# Substitutions in a nanobody against a DUF5388 domain-containing protein

The target was a DUF5388 domain-containing protein from Lactobacillaceae, possibly one domain of a longer chain. The site considered comprised a largely helical stretch in its C-terminal half and a loop nearer its N-terminus.

Target sequence: MSISSLNESNKTKSKQIDGVTFDTTLRIDNHLKNFMKAMVILGYSSTQQNGLAQLQKTFFESLTESEQNTLTTQIQTLETGDANKVKSK

Starting nanobody: QVQLVESGGGLVQVGGSLRLSCVVSGSTLRLFYIGWYRQAPGKRREMVADIFSYDLEDYAGSVKGRFTISRDNAKKTSYLQMNNVKPEDTGVYYCRLITSGSYWGQGTQVTVSS

All structures and outcomes here came from computer prediction, and none was measured at the bench. Nanobody residues are numbered sequentially, without an antibody scheme. Each design was made from, and compared with, the baseline, meaning the best design up to that point.

Design 1. F52R and D58E changed two CDR2 residues whose contacts were unknown, because the starting nanobody could not be placed reliably on the target. The pair was predicted to be harmful and was dropped. The placement remained uncertain, leaving no contacts to explain the result.

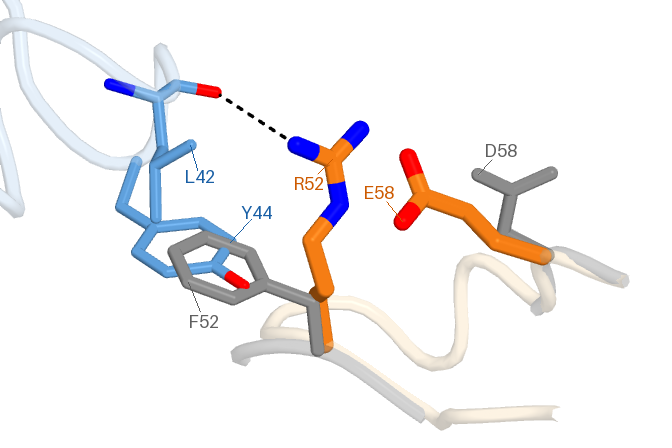
F52R and D58E near target Leu42 and Tyr44, with the old binder laid onto the new pose (in close-ups, old side chains are gray, new ones orange and target residues blue). These views use one predicted model apiece and draw its polar contacts as dashes; a bond that most other predictions lack is treated as absent in the text.

Design 2. R30N replaced a charged CDR1 residue, also without known partners, with a shorter, neutral one. It was predicted to be harmless but offered no gain and was not kept. The model still found no convincing binding position.

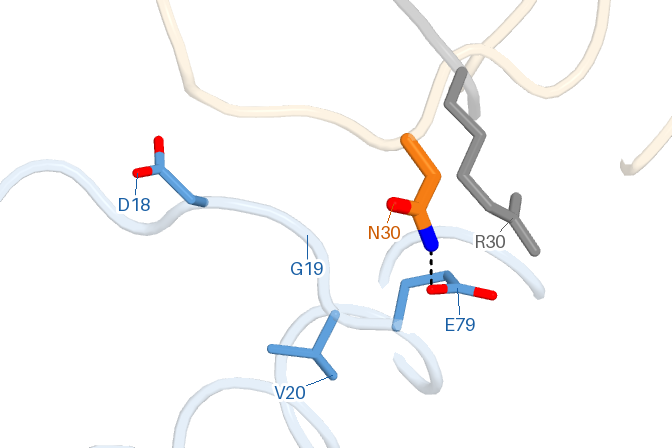
R30N with target Asp18, Gly19, Val20 and Glu79.

Design 3. Y54F in CDR2 and S100A in CDR3 each removed a hydroxyl from a residue with no established contacts. By the model, the nanobody was about as likely to bind as before. Its position stayed unresolved, and the baseline was unchanged.

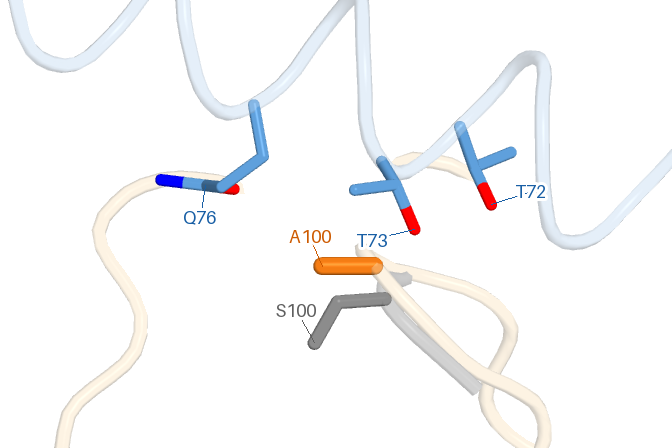
S100A with target Thr72, Thr73 and Gln76.

Design 4. T99L exchanged a small polar CDR3 residue, whose partners were likewise unknown, for a larger hydrophobic one. The substitution was predicted to be helpful and was carried forward. A credible pose emerged, with Leu99 resting against target Thr72 and Gln76. Leucine probably anchored the loop by covering the nonpolar parts of these side chains, which lie one helical turn apart.

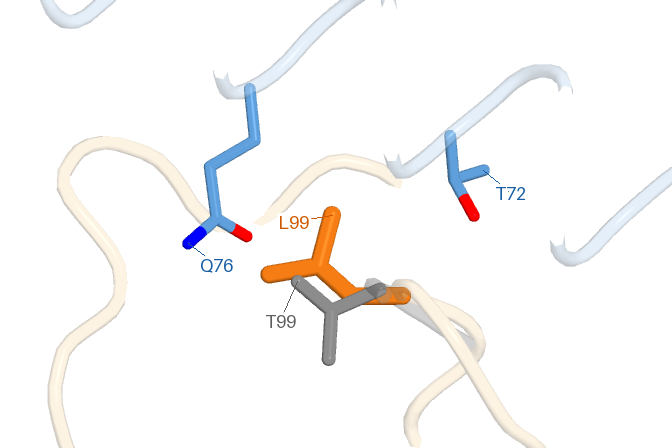
T99L with target Thr72 and Gln76.

Design 5. S53N and S100A altered two serines. Ser53 in CDR2 had hydrogen-bonded to target Gln56, while Ser100 had made a backbone hydrogen bond to Thr72 and both bonded to and packed against Thr73. The model rated this design more likely to bind, and it became the baseline. Asn53 kept the Gln56 bond, and Ala100 lost only the hydrogen bond to Thr73. The amide may have suited Gln56 better, or alanine may have fitted the helix more comfortably, but neither substitution was tested alone.

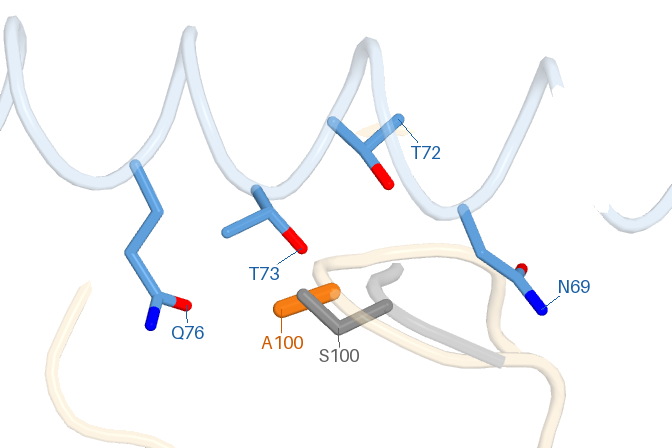
S100A with target Asn69, Thr72, Thr73 and Gln76.

Design 6. F32I removed a CDR1 aromatic ring that had packed against target Phe60, Thr72 and Ile75. This was predicted to be harmful, so Phe32 stayed. Ile32 reached Thr72 and Ile75 but not Phe60, and binder Tyr54 lost its packing on target Gln49. Isoleucine was apparently too short to span this hydrophobic patch.

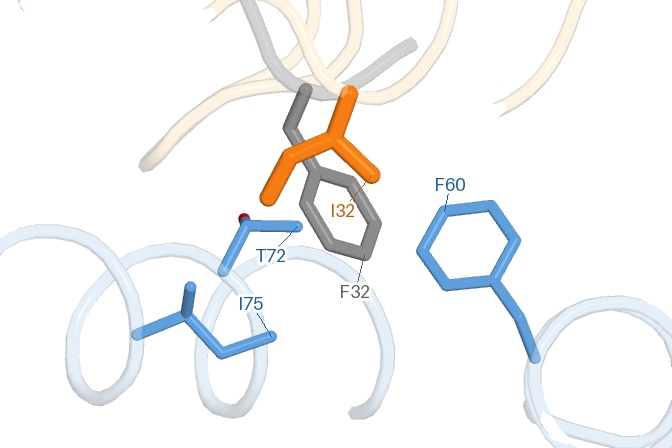
F32I with target Phe60, Thr72 and Ile75.

Design 7. A100L enlarged the CDR3 residue that had lain against target Thr73 and made a backbone hydrogen bond to Thr72. The nanobody became less likely to bind, by the model, and alanine was retained. Leu100 preserved both interactions, although binder Tyr54 again lost its packing on target Gln49. The local contacts did not explain the result; the extra bulk may have tilted the nanobody.

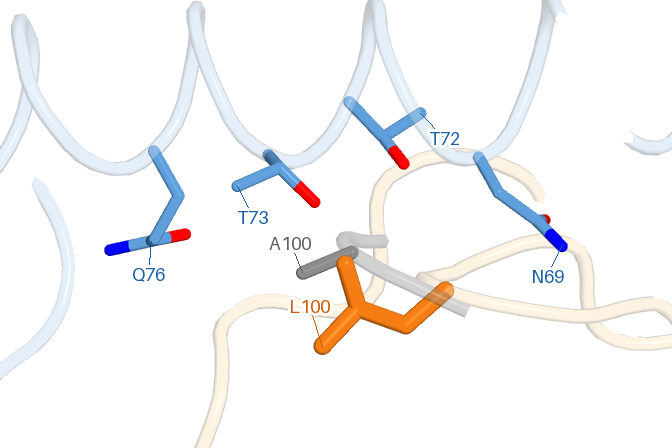
A100L with target Asn69, Thr72, Thr73 and Gln76.

Design 8. L29T and Y54L were made together. Leu29 in CDR1 had packed against target Gln76 and Thr80, and Tyr54 in CDR2 had packed against and hydrogen-bonded to Gln49. The combination was predicted to be helpful, and both substitutions entered the baseline. Thr29 kept only the Gln76 contact, and Leu54 only the packing on Gln49. Lost contacts did not account for a gain, though smaller side chains may have let the loops settle better. Their separate contributions were unknown.

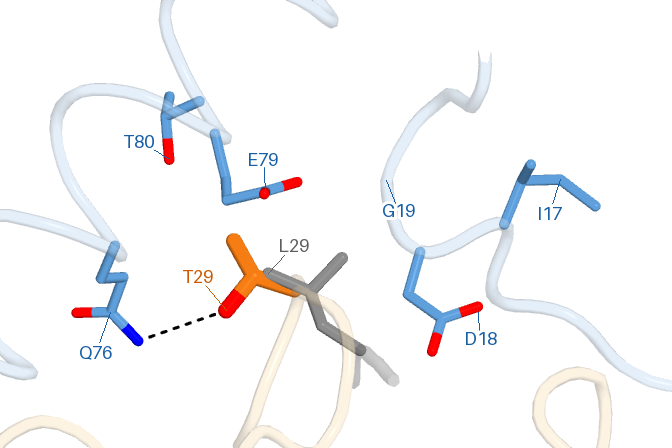
L29T with target Ile17, Asp18, Gly19, Gln76, Glu79 and Thr80.

Design 9. S27Y and I98P changed Ser27 in CDR1, which had made a backbone hydrogen bond to target Gln16, and Ile98 in CDR3, which had packed against Phe60. The model judged the result much less likely to bind, and it was discarded. Tyr27 lay against Gln76 instead of bonding to Gln16. Pro98 kept Phe60 and added contacts with Asn69 and Thr72, but binder Ala100 lost its bond to Thr72 and binder Ser102 parted from Glu65. New interactions from binder Asp58 and Arg96 evidently did not offset the rearrangement.

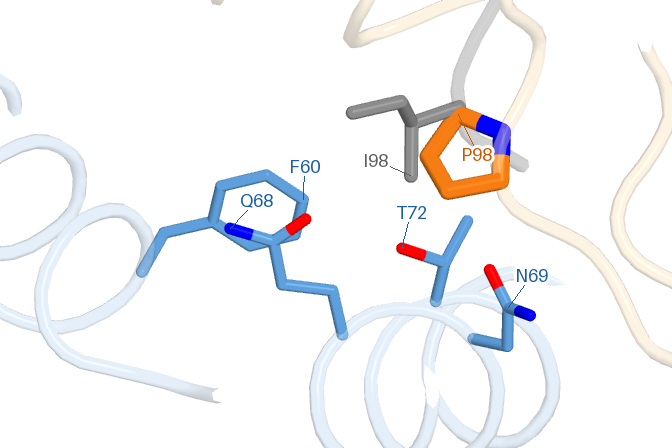
I98P with target Phe60, Gln68, Asn69 and Thr72.

Design 10. D50V and G101L introduced two hydrophobic side chains. Asp50 in CDR2 had formed a salt bridge with target Lys57 while lying near the like-charged Glu61, and Gly101 in CDR3 had only grazed Asn69 and Thr72. The pair was predicted to be very harmful and was rejected. The nanobody no longer had a reliable pose. Loss of the salt bridge, crowding at position 101, or both could have been responsible.

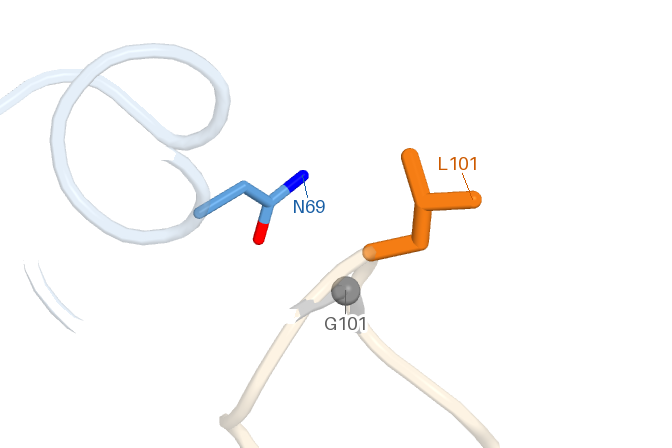
G101L near target Asn69, with the variant laid onto the earlier design's pose.

Design 11. S27Y alone replaced the serine that had made a backbone hydrogen bond to target Gln16. Binding became much less likely in the model, and the baseline stood. Tyr27 again lay against Gln76. Binder Phe32 left Phe60, Thr72 and Ile75 for Gln56, while binder Tyr33 picked up Lys57 and Glu61. The large ring probably pulled CDR1 out of position, which could have sufficed to explain design 9.

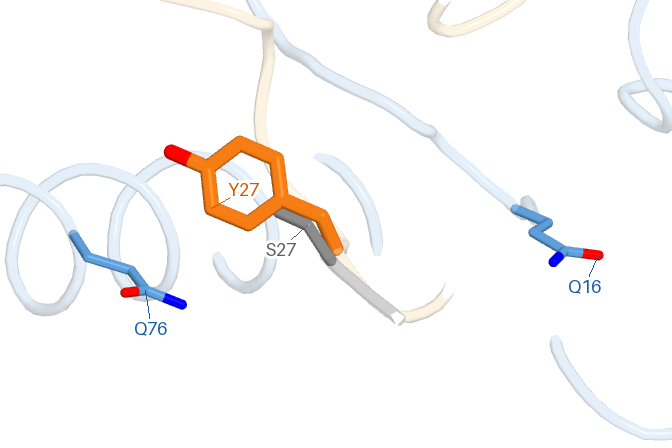
S27Y with target Gln16 and Gln76.

Design 12. T28I changed a CDR1 residue that had only brushed the target loop from Gln16 to Gly19. It was predicted to be helpful and was adopted. Ile28 made a backbone hydrogen bond to Gln16, binder Thr29 gained backbone bonds to Gly19 and Gln76, and binder Arg30 formed a salt bridge with Glu79. Binder Tyr33 lost its packing on Phe60, and Ser102 its hydrogen bond to Glu65. Since the new bonds did not involve the isoleucine side chain, it probably acted by reseating CDR1.

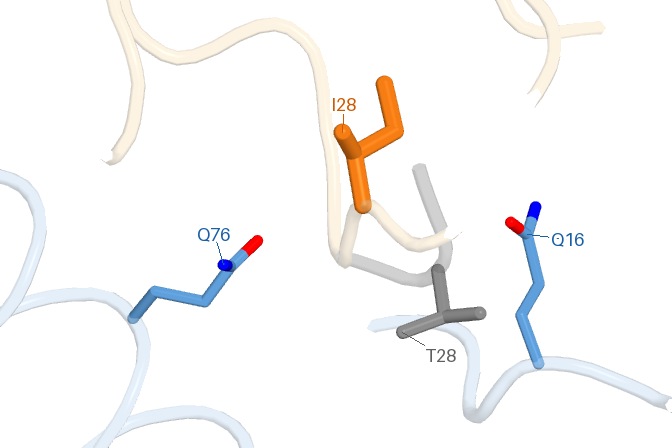
T28I with target Gln16 and Gln76.

Design 13. L54G removed a CDR2 side chain that by then made only marginal contact with target Gln49. The model found this harmless but no better, so Leu54 remained. Gly54 had no consistent partner, and binder Arg30 added packing against Glu79. Position 54 appeared to contribute little in this pose.

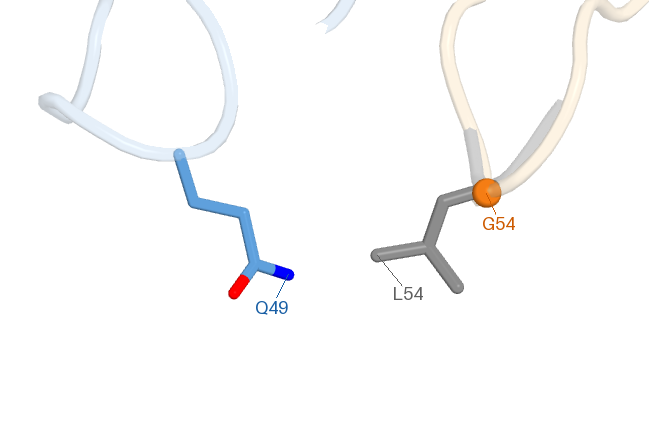
L54G with target Gln49.

Design 14. L56V and I98P altered Leu56 in CDR2, which had rested on target Ala53, Gln54 and Lys57, and Ile98 in CDR3, which had rested on Phe60. Together they were predicted to be very harmful, and neither was kept. Both new residues retained those partners, and Pro98 added a backbone hydrogen bond to Thr72. However, CDR1 rearranged: binder Thr29 lost Gln76, which Ile28 and Arg30 now contacted, and the salt bridge from Arg30 to target Glu79 broke. Proline may have distorted CDR3 and moved the neighboring loop, although valine's share could not be separated.

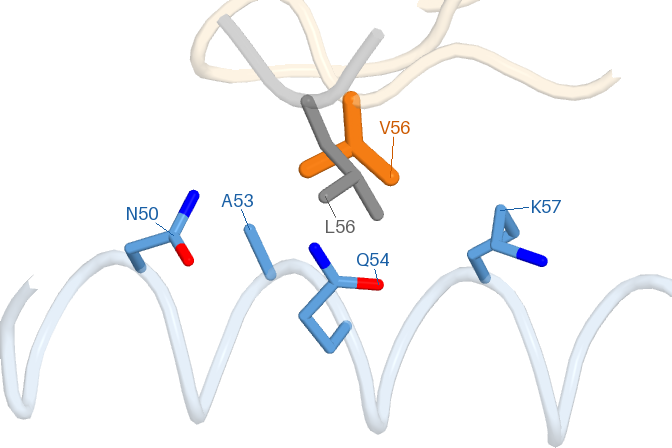
L56V with target Asn50, Ala53, Gln54 and Lys57.

Design 15. D58S neutralized a CDR2 residue that had formed a salt bridge with target Lys57. The predicted likelihood of binding was essentially unchanged, and Asp58 was retained. Ser58 hydrogen-bonded to the same lysine. A neutral polar partner seemed sufficient, perhaps because binder Asp50 still supplied a negative charge.

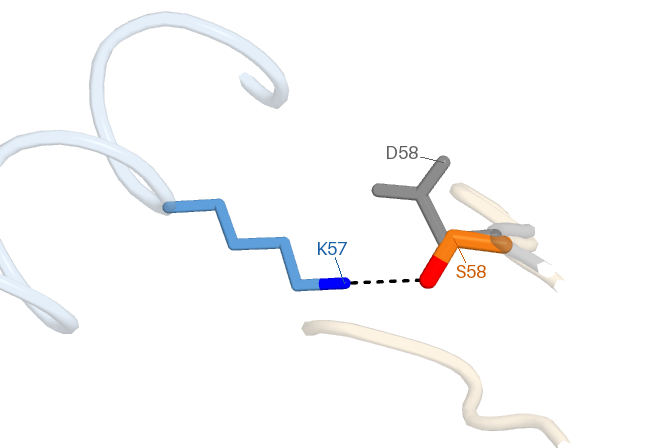
D58S with target Lys57.

Design 16. I28Y placed an aromatic ring at the CDR1 position that had made a backbone hydrogen bond to target Gln16. By the model, this design was far less likely to bind, and it was set aside. The pose shifted, with Tyr28 only skimming Ile17. Binder Thr29 lost its packing on Gln76 and moved to Glu79 and Thr80, and Arg30 touched Glu79 without a salt bridge. Tyrosine was probably too large for the seating that isoleucine allowed.

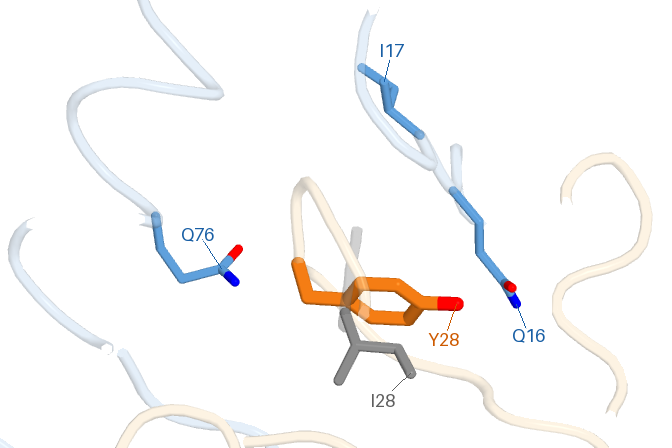
I28Y with target Gln16, Ile17 and Gln76.

Design 17. S27Y and F32I were combined in CDR1, where Ser27 now only brushed target Gln16 and Gln76, and Phe32 packed against Phe60, Thr72 and Ile75. The prediction was that the pair was harmful, and the baseline held. Tyr27 made a backbone hydrogen bond to Gln76, while Ile32 touched only Ile75 and Gln76. Binder Tyr33 reached Phe60, but Leu56 lost target Lys57, and Ala100 lost Thr72 and Thr73. The disturbance thus appeared to spread to all three loops.

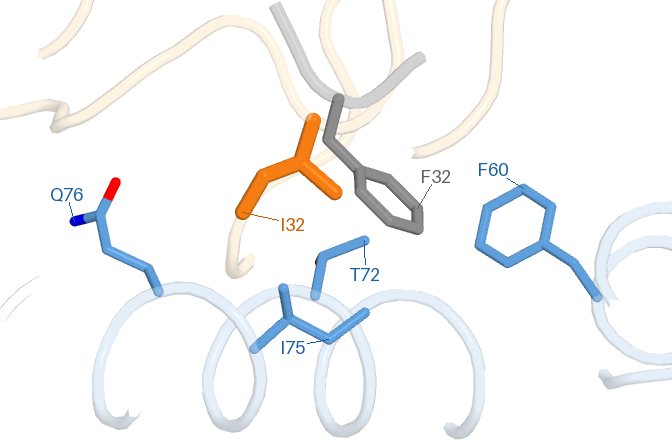
F32I with target Phe60, Thr72, Ile75 and Gln76.

Design 12 was the best overall, carrying T28I, L29T, S53N, Y54L, T99L and S100A. The model rated it far more likely to bind than the starting nanobody, with moderate confidence in the interface.

Final nanobody: QVQLVESGGGLVQVGGSLRLSCVVSGSITRLFYIGWYRQAPGKRREMVADIFNLDLEDYAGSVKGRFTISRDNAKKTSYLQMNNVKPEDTGVYYCRLILAGSYWGQGTQVTVSS

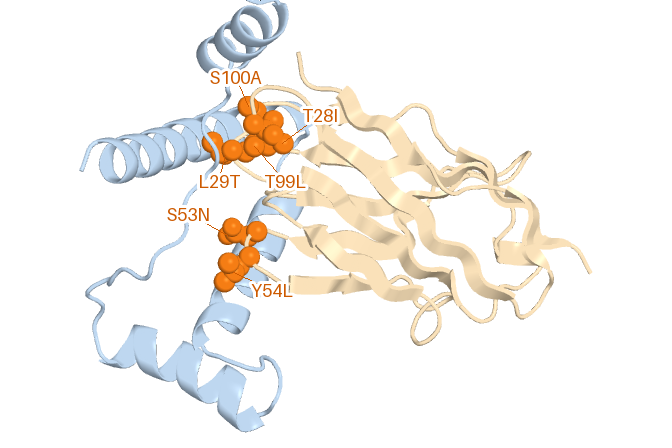
The final complex, with the target in pale blue, the binder in pale orange and side chains that differ from the start as orange spheres.

The predictions favored a binder with a hydrophobic center: an aromatic Phe32 across target Phe60, Thr72 and Ile75, Ile98 on Phe60, Leu99 on Thr72 and Gln76, and a small Ala100 against Thr73. In CDR1 they favored a small residue at 27 and a branched aliphatic one at 28, with Ile28 and Thr29 making backbone bonds to the target loop and Arg30 pairing with target Glu79. In the CDR2 of the best design, Phe52 and Leu56 packed around target Lys57, Asn53 bonded to Gln56, and Asp50 and Asp58 met the lysine's charge. Framework Lys76 paired with target Asp18. Position 54 tolerated glycine, and position 58 serine.

The model disfavored tyrosine at 27 or 28, isoleucine at 32 and leucine at 100. I98P, L56V, D50V, G101L, F52R and D58E also warranted caution, although each was tested only as part of a pair.